Target, a DUF2141 domain-containing protein from Alphaproteobacteria: MPCFKTAASAALVGLSPLAAQAAPLTFTLDGVEARGGKLYIGVQTEAQFMKDGGIAGEIVDAPAAGSQTFTFDVPEGRYSVSAWHDDNGNGVFDRAESGRPIDGWAMINGANLRGEPTFADVSVDVPAGGVSVSETLIYPIK

Starting binder, a nanobody (VHH) of 114 residues: QVQLQESGGGLVQAGGSLRLSCAASGSTSGIISMGWYRQAPGKQREFVAISTDDKTRYAGSVKGRFTISRDNAKNTVYLQMNSLEPEDTAVYYCNVNGFFSQYWGQGTQVTVSA

Backbone model:
Amino acid sequence: MPCFKTAASAALVGLSPLAAQAAPLTFTLDGVEARGGKLYIGVQTEAQFMKDGGIAGEIVDAPAAGSQTFTFDVPEGRYSVSAWHDDNGNGVFDRAESGRPIDGWAMINGANLRGEPTFADVSVDVPAGGVSVSETLIYPIK
Amino acid sequence: QVQLQESGGGLVQAGGSLRLSCAASGSTSGIISMGWYRQAPGKQREFVAISTDDKTRYAGSVKGRFTISRDNAKNTVYLQMNSLEPEDTAVYYCNVNGFFSQYWGQGTQVTVSA
Repeated sequence: MPCFKTAASAALVGLSPLAAQAAPLTFTLDGVEARGGKLYIGVQTEAQFMKDGGIAGEIVDAPAAGSQTFTFDVPEGRYSVSAWHDDNGNGVFDRAESGRPIDGWAMINGANLRGEPTFADVSVDVPAGGVSVSETLIYPIK
Repeated sequence: QVQLQESGGGLVQAGGSLRLSCAASGSTSGIISMGWYRQAPGKQREFVAISTDDKTRYAGSVKGRFTISRDNAKNTVYLQMNSLEPEDTAVYYCNVNGFFSQYWGQGTQVTVSA
């Protein structure tokens, strides 16, 4: 509820933001550890990239270990997919003084990033038939 | 972008109360947490309190005296500060966090006289 809105019941009154064709974006996140806290999944357009909000997302309380799979219905287009495991539950993406992430994180195609991500680096094309992508959650050494 | 407007600071005698407010505007749909940090002269900024959609957390030094609350319809976070002590004197900063973005207010001075 807090981060994303779903307009499921409003489609019949012409308020739907998704009048264009929707396609399934399926994201599998591997390597989740049972650390408590919350797991946030976010899907962003280029205009939204690294800003507030997204076109779709999910929040999982106290995620189970292993793999988690999420499916989002989005218009055909290009999107980044990111994950954040806020294991202490403070609602803040924790970083060391150096700026290095402390919380668990993932971005699609982000395993070999050496600097700030660009949308081109970490986005995927979602065609009419949909797409399935996966990434492994990274837990930095604290 | 998120813009933050803080208010409610000032001068108060020890034992008194103040209520801080921070209203977020702009692209607010992605806000995950809203909270408060403070910085006394010559010290590092320190955590005070934070609110998510289902939990609140407090620094040990303020627990029981300070209460954080949110009005999600107005995207506004409040800090009710009771039983203020001179050691609470600091600039108080609103802090708002999204998935990968973080915003800070300009700060509001709270001064607690003995």

The target site combines strands and loops. The strands contribute K38, Y40, I41, G42, Q44, D61, S82, A83, W84, W105 and M107, and the loops contribute M50 to G53 and N88 to F93. Residues are numbered sequentially along each chain, without an antibody numbering scheme.

Every structure and binding effect here is a computational prediction, not a measurement. Each variant is made from and compared with the incumbent, the best design so far.

## S27→D/G30→K/S33→D

Could you say whether S27→D/G30→K/S33→D is a favourable change for binding the target? No, it is predicted to be unfavourable.

These replacements put charges at small, neutral positions in the binder's CDR1. Neither the starting design nor the variant can be placed on the target with confidence, so contacts cannot explain the decline. The starting design remains the incumbent.

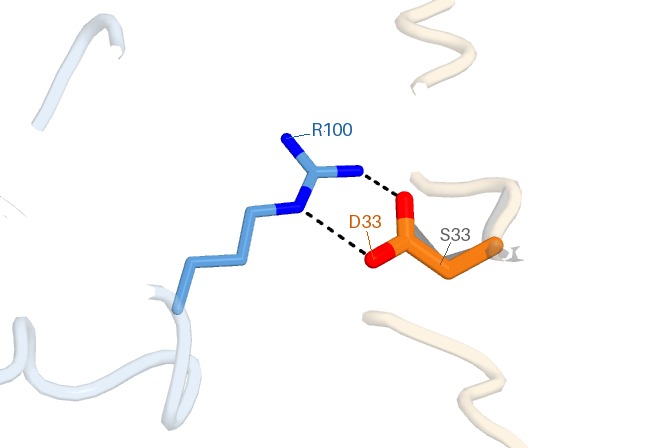
S33→D near target R100, with the old binder laid onto the new pose, the old side chain in gray, the new one in orange and target residues in blue. Dashes in these pictures mark polar contacts in a single prediction; some don't hold up in repeat predictions, and the text doesn't count them.

## G98→N

Does G98→N make this a better or a worse binder? A worse one, according to the prediction.

Asparagine adds a polar side chain to CDR3 and restricts a backbone that glycine leaves flexible. With no reliable pose before or after, it is unclear whether either effect matters. The incumbent keeps its glycine.

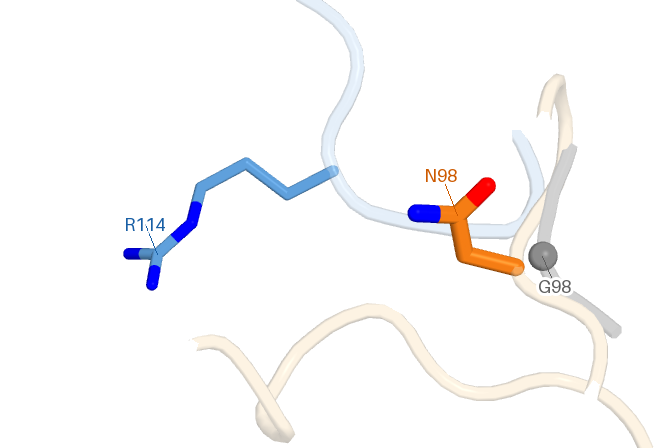
G98→N near target R114, with the old binder laid onto the new pose.

## I32→N

Does I32→N hurt or help binding? It is predicted to hurt.

A branched hydrocarbon in CDR1 becomes a polar amide. Losing hydrophobic surface could be the cost, but both designs dock too uncertainly to show it. The replacement is dropped.

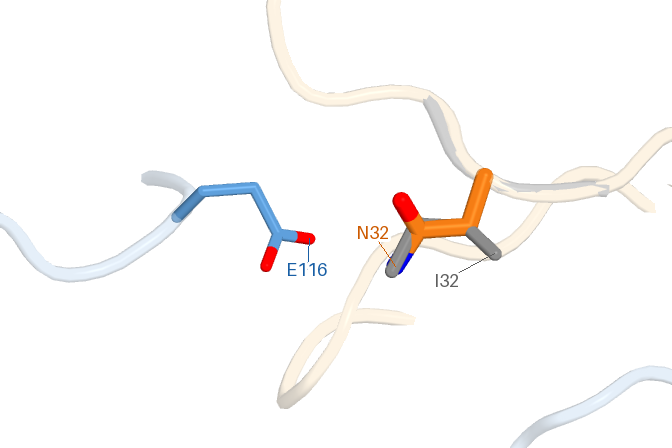
I32→N near target E116, with the old binder laid onto the new pose.

## S27→D/S29→N/D53→K

Is S27→D/S29→N/D53→K favourable for binding? No, the computed effect is unfavourable.

The binder's CDR1 gains an acid and an amide, while a charge in its CDR2 flips from negative to positive. Again there is no dependable pose to interpret. S27→D has now appeared in two losing variants, but never alone, so it cannot be singled out. The incumbent is unchanged.

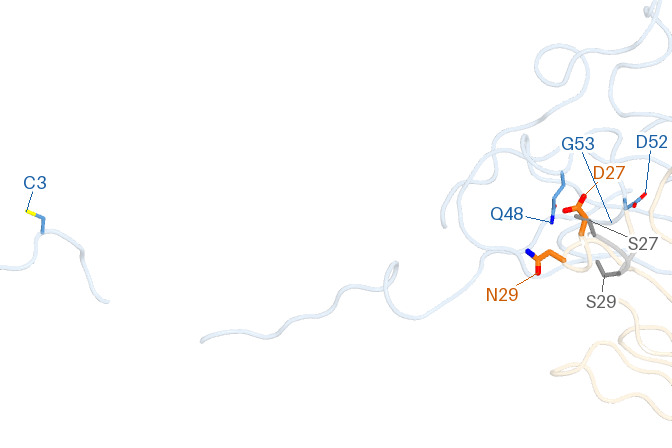
S27→D and S29→N, shown with target C3, Q48, D52 and G53.

## S29→F/G30→R/F99→I

Would you expect a better or a worse binder from S29→F/G30→R/F99→I? The prediction is a worse binder.

CDR1 takes on bulky side chains, one aromatic and one positive, and CDR3 loses an aromatic ring. The binder's placement stays uncertain, and the effects of these replacements cannot be separated. None is kept.

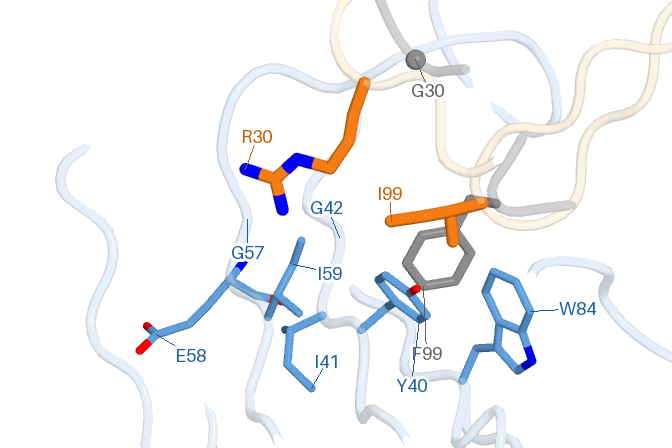
F99→I and G30→R, shown with target Y40, I41, G42, I59 and W84.

## G30→N

Is binding hurt or helped by G30→N? In the model, it is hurt.

This time the CDR1 glycine changes alone. Lysine, arginine and asparagine here have all appeared in losing variants, which might mean that the loop benefits from glycine's flexibility. No trustworthy contacts are available to support that inference. The starting design is still the incumbent.

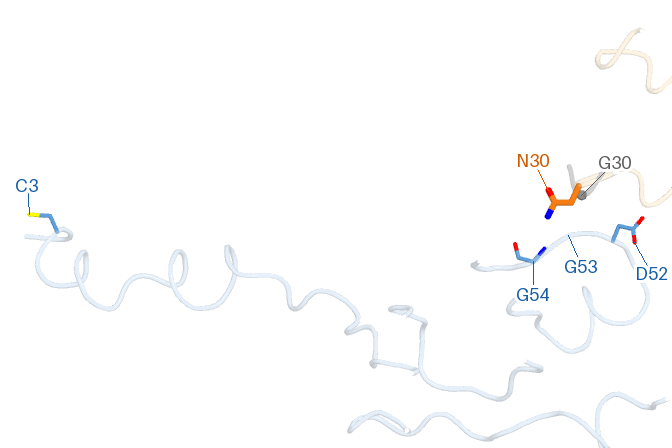
G30→N, shown with target C3, D52, G53 and G54.

## S101→N

Could you say whether S101→N is a favourable change? Yes, it is predicted to favour binding.

The binder now has a credible pose, which it lacks with serine at this CDR3 position. N101 hydrogen-bonds to the backbone of target M50 and lies against target D52, bonding to it through both side chain and backbone. Asparagine reaches farther than serine, and its amide can both donate and accept hydrogen bonds, which plausibly helps it anchor CDR3 to this target loop. The variant becomes the incumbent, and N101 is carried forward.

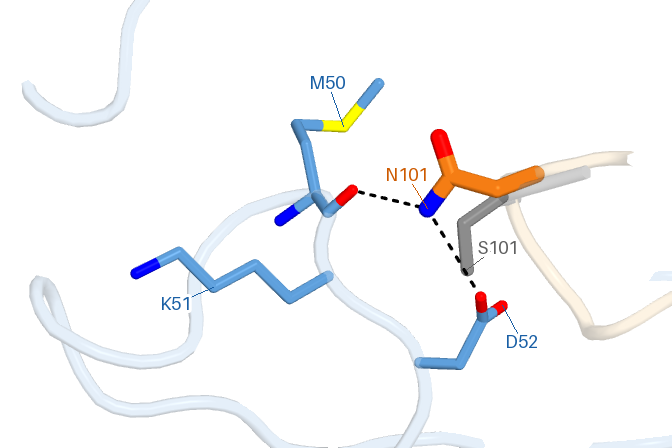
S101→N, shown with target M50, K51 and D52.

## F100→M

Does F100→M leave the binder better or worse? Far worse, by the prediction.

In the incumbent's CDR3, F100 rests against target Q44, M50 and S82, and its backbone hydrogen-bonds to target D52. With methionine, the pose becomes unreliable. A flexible chain may be a poor substitute for the flat ring while the rest of the binder stays as it is. The incumbent keeps F100.

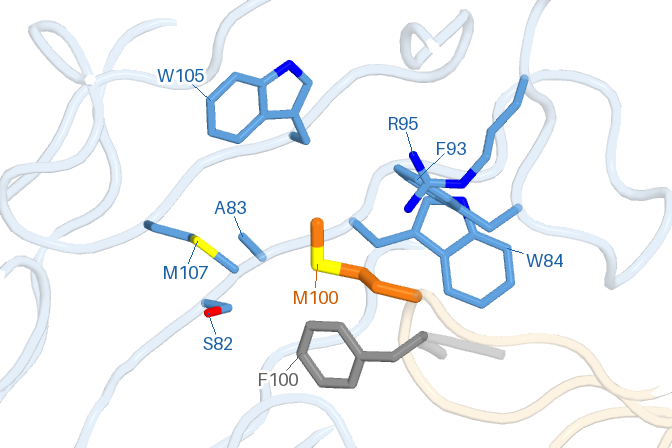
F100→M, shown with target S82, A83, W84, F93, W105 and M107.

## F100→Y

Does F100→Y hurt or help? It is expected to hurt binding badly.

Tyrosine keeps the CDR3 ring and adds only a hydroxyl, yet the variant no longer docks convincingly. The space beside target Q44, M50 and S82 may lack room or a suitable partner for that group. An aromatic ring is evidently not enough, and the replacement is discarded.

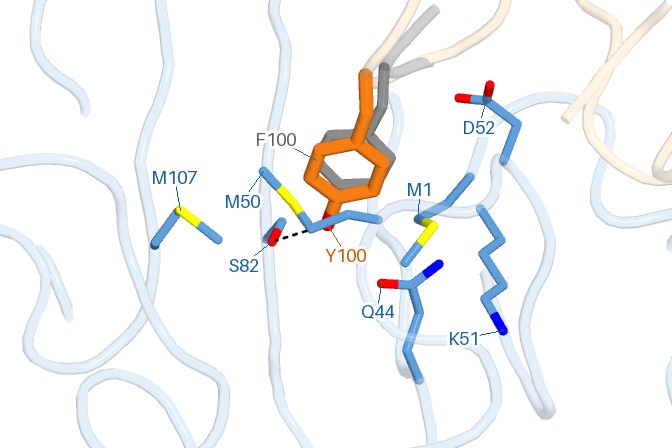
F100→Y, shown with target Q44, M50, K51, D52, S82 and M107.

## F99→Y

Is F99→Y a favourable change for binding? No, it is predicted to be strongly unfavourable.

This CDR3 phenylalanine sits on the target's strands, against Y40, S82, A83 and W84, with a backbone hydrogen bond to target D52. Tyrosine leaves the binder without a settled pose. Burying a hydroxyl is costly unless it finds a hydrogen-bond partner, so a likely reading is that this patch prefers a wholly nonpolar ring. F99 stays.

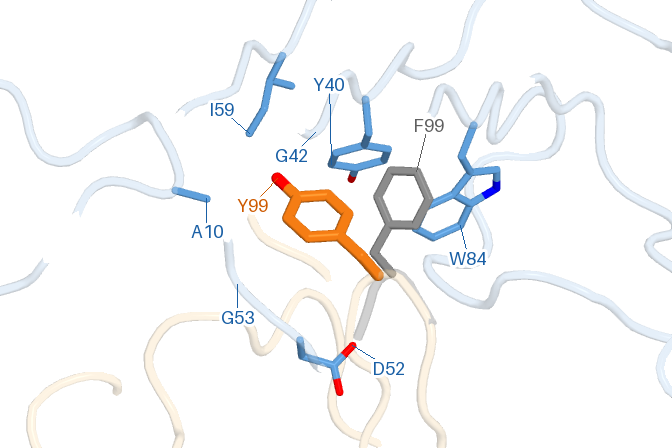
F99→Y laid onto the earlier design's pose, with target Y40, G42, D52, I59 and W84.

## Y103→R

Could you assess whether Y103→R gives a better or a worse binder? It gives a much worse predicted binder.

Y103, at the end of CDR3, hydrogen-bonds to target D52. Arginine might seem a natural partner for that acid, but the variant has no dependable placement. The rigid tyrosine may supply a geometry that a long, mobile side chain cannot, whatever its charge. The incumbent stands.

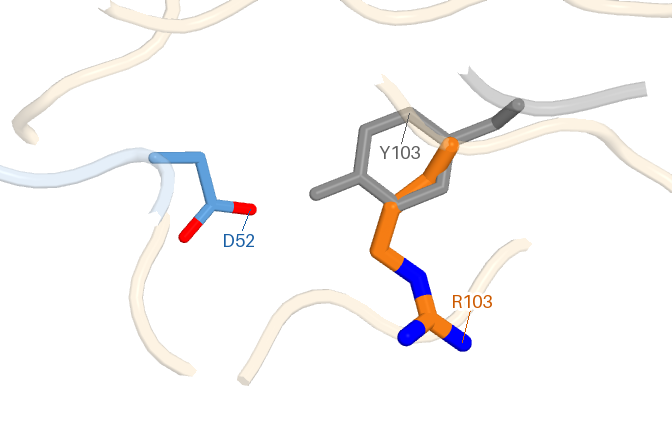
Y103→R, shown with target D52.

## I32→F/D54→R/Y103→H

Does I32→F/D54→R/Y103→H hurt or help binding? The computation says it hurts severely.

In the incumbent, I32 of CDR1 nestles against target Y40, W84 and G91. D54 of CDR2 forms a salt bridge with target K38, although it also lies near the like-charged target D61. Y103 of CDR3 bonds to target D52.

The variant cannot be placed reliably. Phenylalanine may crowd its site, arginine would trade attraction to K38 for repulsion even if it suited D61, and histidine is shorter than tyrosine. Any of these could contribute, and none is kept.

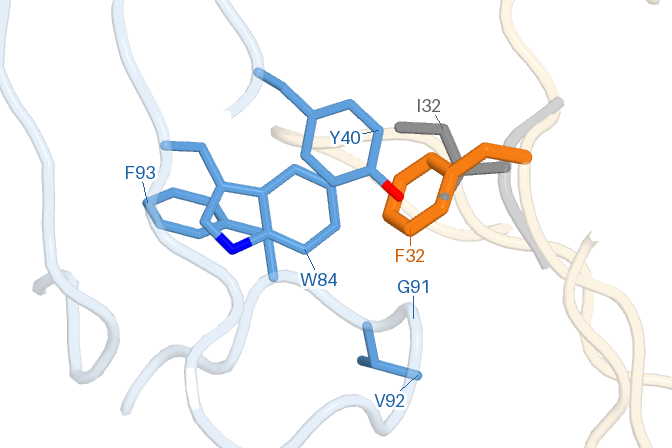
I32→F laid onto the earlier design's pose, with target Y40, W84, G91, V92 and F93.

## I32→L/T52→Q/F99→R

Would I32→L/T52→Q/F99→R be favourable for binding? No, the modelled effect is very unfavourable.

Leucine reshapes the CDR1 side chain that meets target Y40 and W84. Glutamine lengthens the binder's T52, a CDR2 residue that only grazes target G89, N90 and G91. Arginine puts a charge where the CDR3 ring of F99 lies on the strands. The well-defined pose disappears. That charge is a reasonable suspect, but this variant does not isolate it. The incumbent is retained.

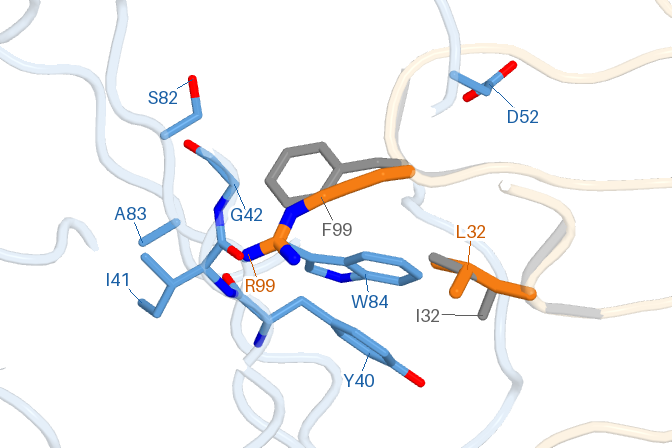
F99→R and I32→L laid onto the earlier design's pose, with target Y40, I41, G42, S82, A83 and W84.

## F99→I

Does F99→I, on its own, make a better or a worse binder? The prediction is a far worse one.

Isoleucine keeps this CDR3 position hydrophobic, yet the contacts with target Y40, S82, A83 and W84 give way to an uncertain pose. Together with the tyrosine result, this suggests that the patch needs both the flat shape and the nonpolar character of phenylalanine. F99 is kept.

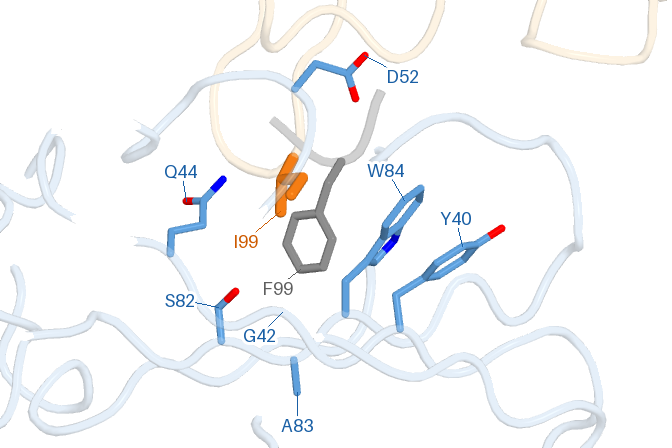
F99→I, shown with target Y40, G42, Q44, D52, S82, A83 and W84.

## T52→P

Is T52→P a help or a hindrance to binding? It is predicted to be a major hindrance.

The binder's T52 makes only glancing contact with target G89, N90 and G91, too little to explain why the variant loses its clear pose. Proline restricts the backbone and removes its hydrogen-bond donor, so it may distort CDR2. The incumbent keeps threonine.

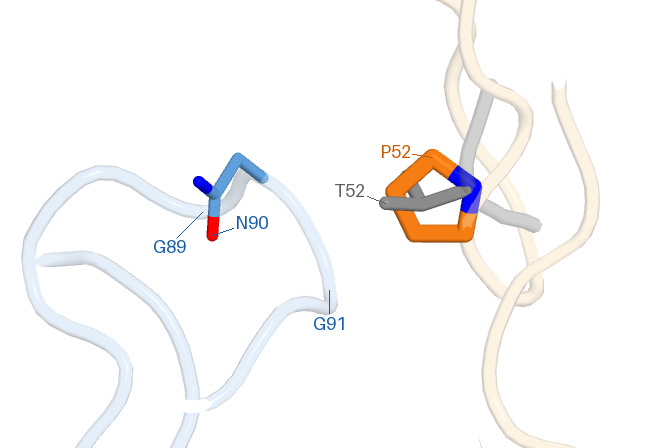
T52→P, shown with target G89, N90 and G91.

## K55→G/G98→V/F100→M

Could you say whether K55→G/G98→V/F100→M is favourable for binding? Yes, it is predicted to be strongly favourable.

Position 55 in the binder's CDR2 has no persistent contact with the target as either lysine or glycine. In CDR3, G98 only brushes target D52 and W84, whereas V98 sits against D52. M100 leaves the target residues that F100 touches, Q44, M50 and S82, and lies against target W84 and F93. These aromatic partners suit its pliable, nonpolar chain.

The neighbouring residues adjust too. F99 gains contact with target I41 and G42, while giving up target A83 and its backbone bond to target D52. N101 now leans on target M50 and no longer bonds to its backbone.

F100→M alone is predicted to be very harmful, so its effect depends on the accompanying replacements. Valine may reshape CDR3 so that methionine reaches a different patch, but no single replacement can be given the credit. The variant becomes the incumbent, with all three retained.

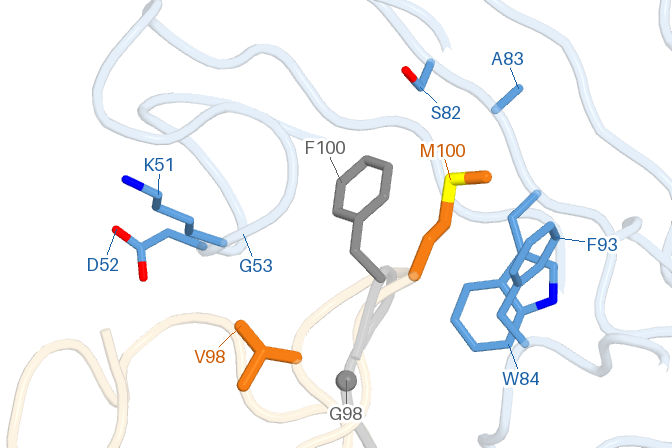
F100→M and G98→V, shown with target K51, D52, G53, S82, W84 and F93.

## What the target wants

The best design overall carries K55→G/G98→V/F100→M/S101→N: QVQLQESGGGLVQAGGSLRLSCAASGSTSGIISMGWYRQAPGKQREFVAISTDDGTRYAGSVKGRFTISRDNAKNTVYLQMNSLEPEDTAVYYCNVNVFMNQYWGQGTQVTVSA

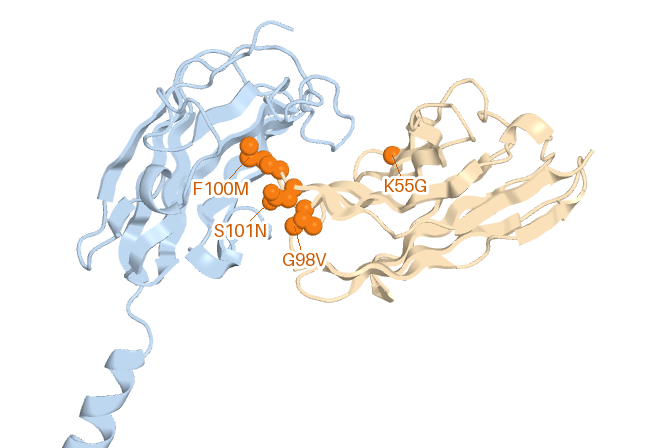
The whole final complex, with the target in pale blue, the binder in pale orange and the side chains that differ from the start as orange spheres.

This design is predicted to bind far better than the start, although its modelled interface is only moderately confident.

The predictions favour an interface centred on CDR3. Position 99 calls for phenylalanine, lying on target Y40, I41, G42 and S82. Methionine at 100 covers target W84 and F93, but is favoured only in the company of V98 and G55. The target loop from M50 to D52 is met by compact V98, the amide side chain of N101, and Y103, which now hydrogen-bonds to the backbone of target K51. The backbone of framework residue Q1 also bonds to target D52.

The other loops support this centre. In CDR1, hydrophobic I32 meets target Y40, W84 and G91, and the small, polar S33 bonds to the G91 backbone. In CDR2, acidic D54 pairs with target K38, and the long R57 bonds to the backbone of target N88 and G89. These roles rest mainly on the modelled contacts, since none of these positions is changed alone in a well-placed binder.

The predictions argue against tyrosine or isoleucine at binder position 99, tyrosine or an unaccompanied methionine at 100, arginine at 103 and proline at 52. They also disfavour asparagine at 30, 32 and 98 in the starting design. Even conservative replacements in CDR3 can cost the pose, and one that loses alone may still belong to a favoured combination.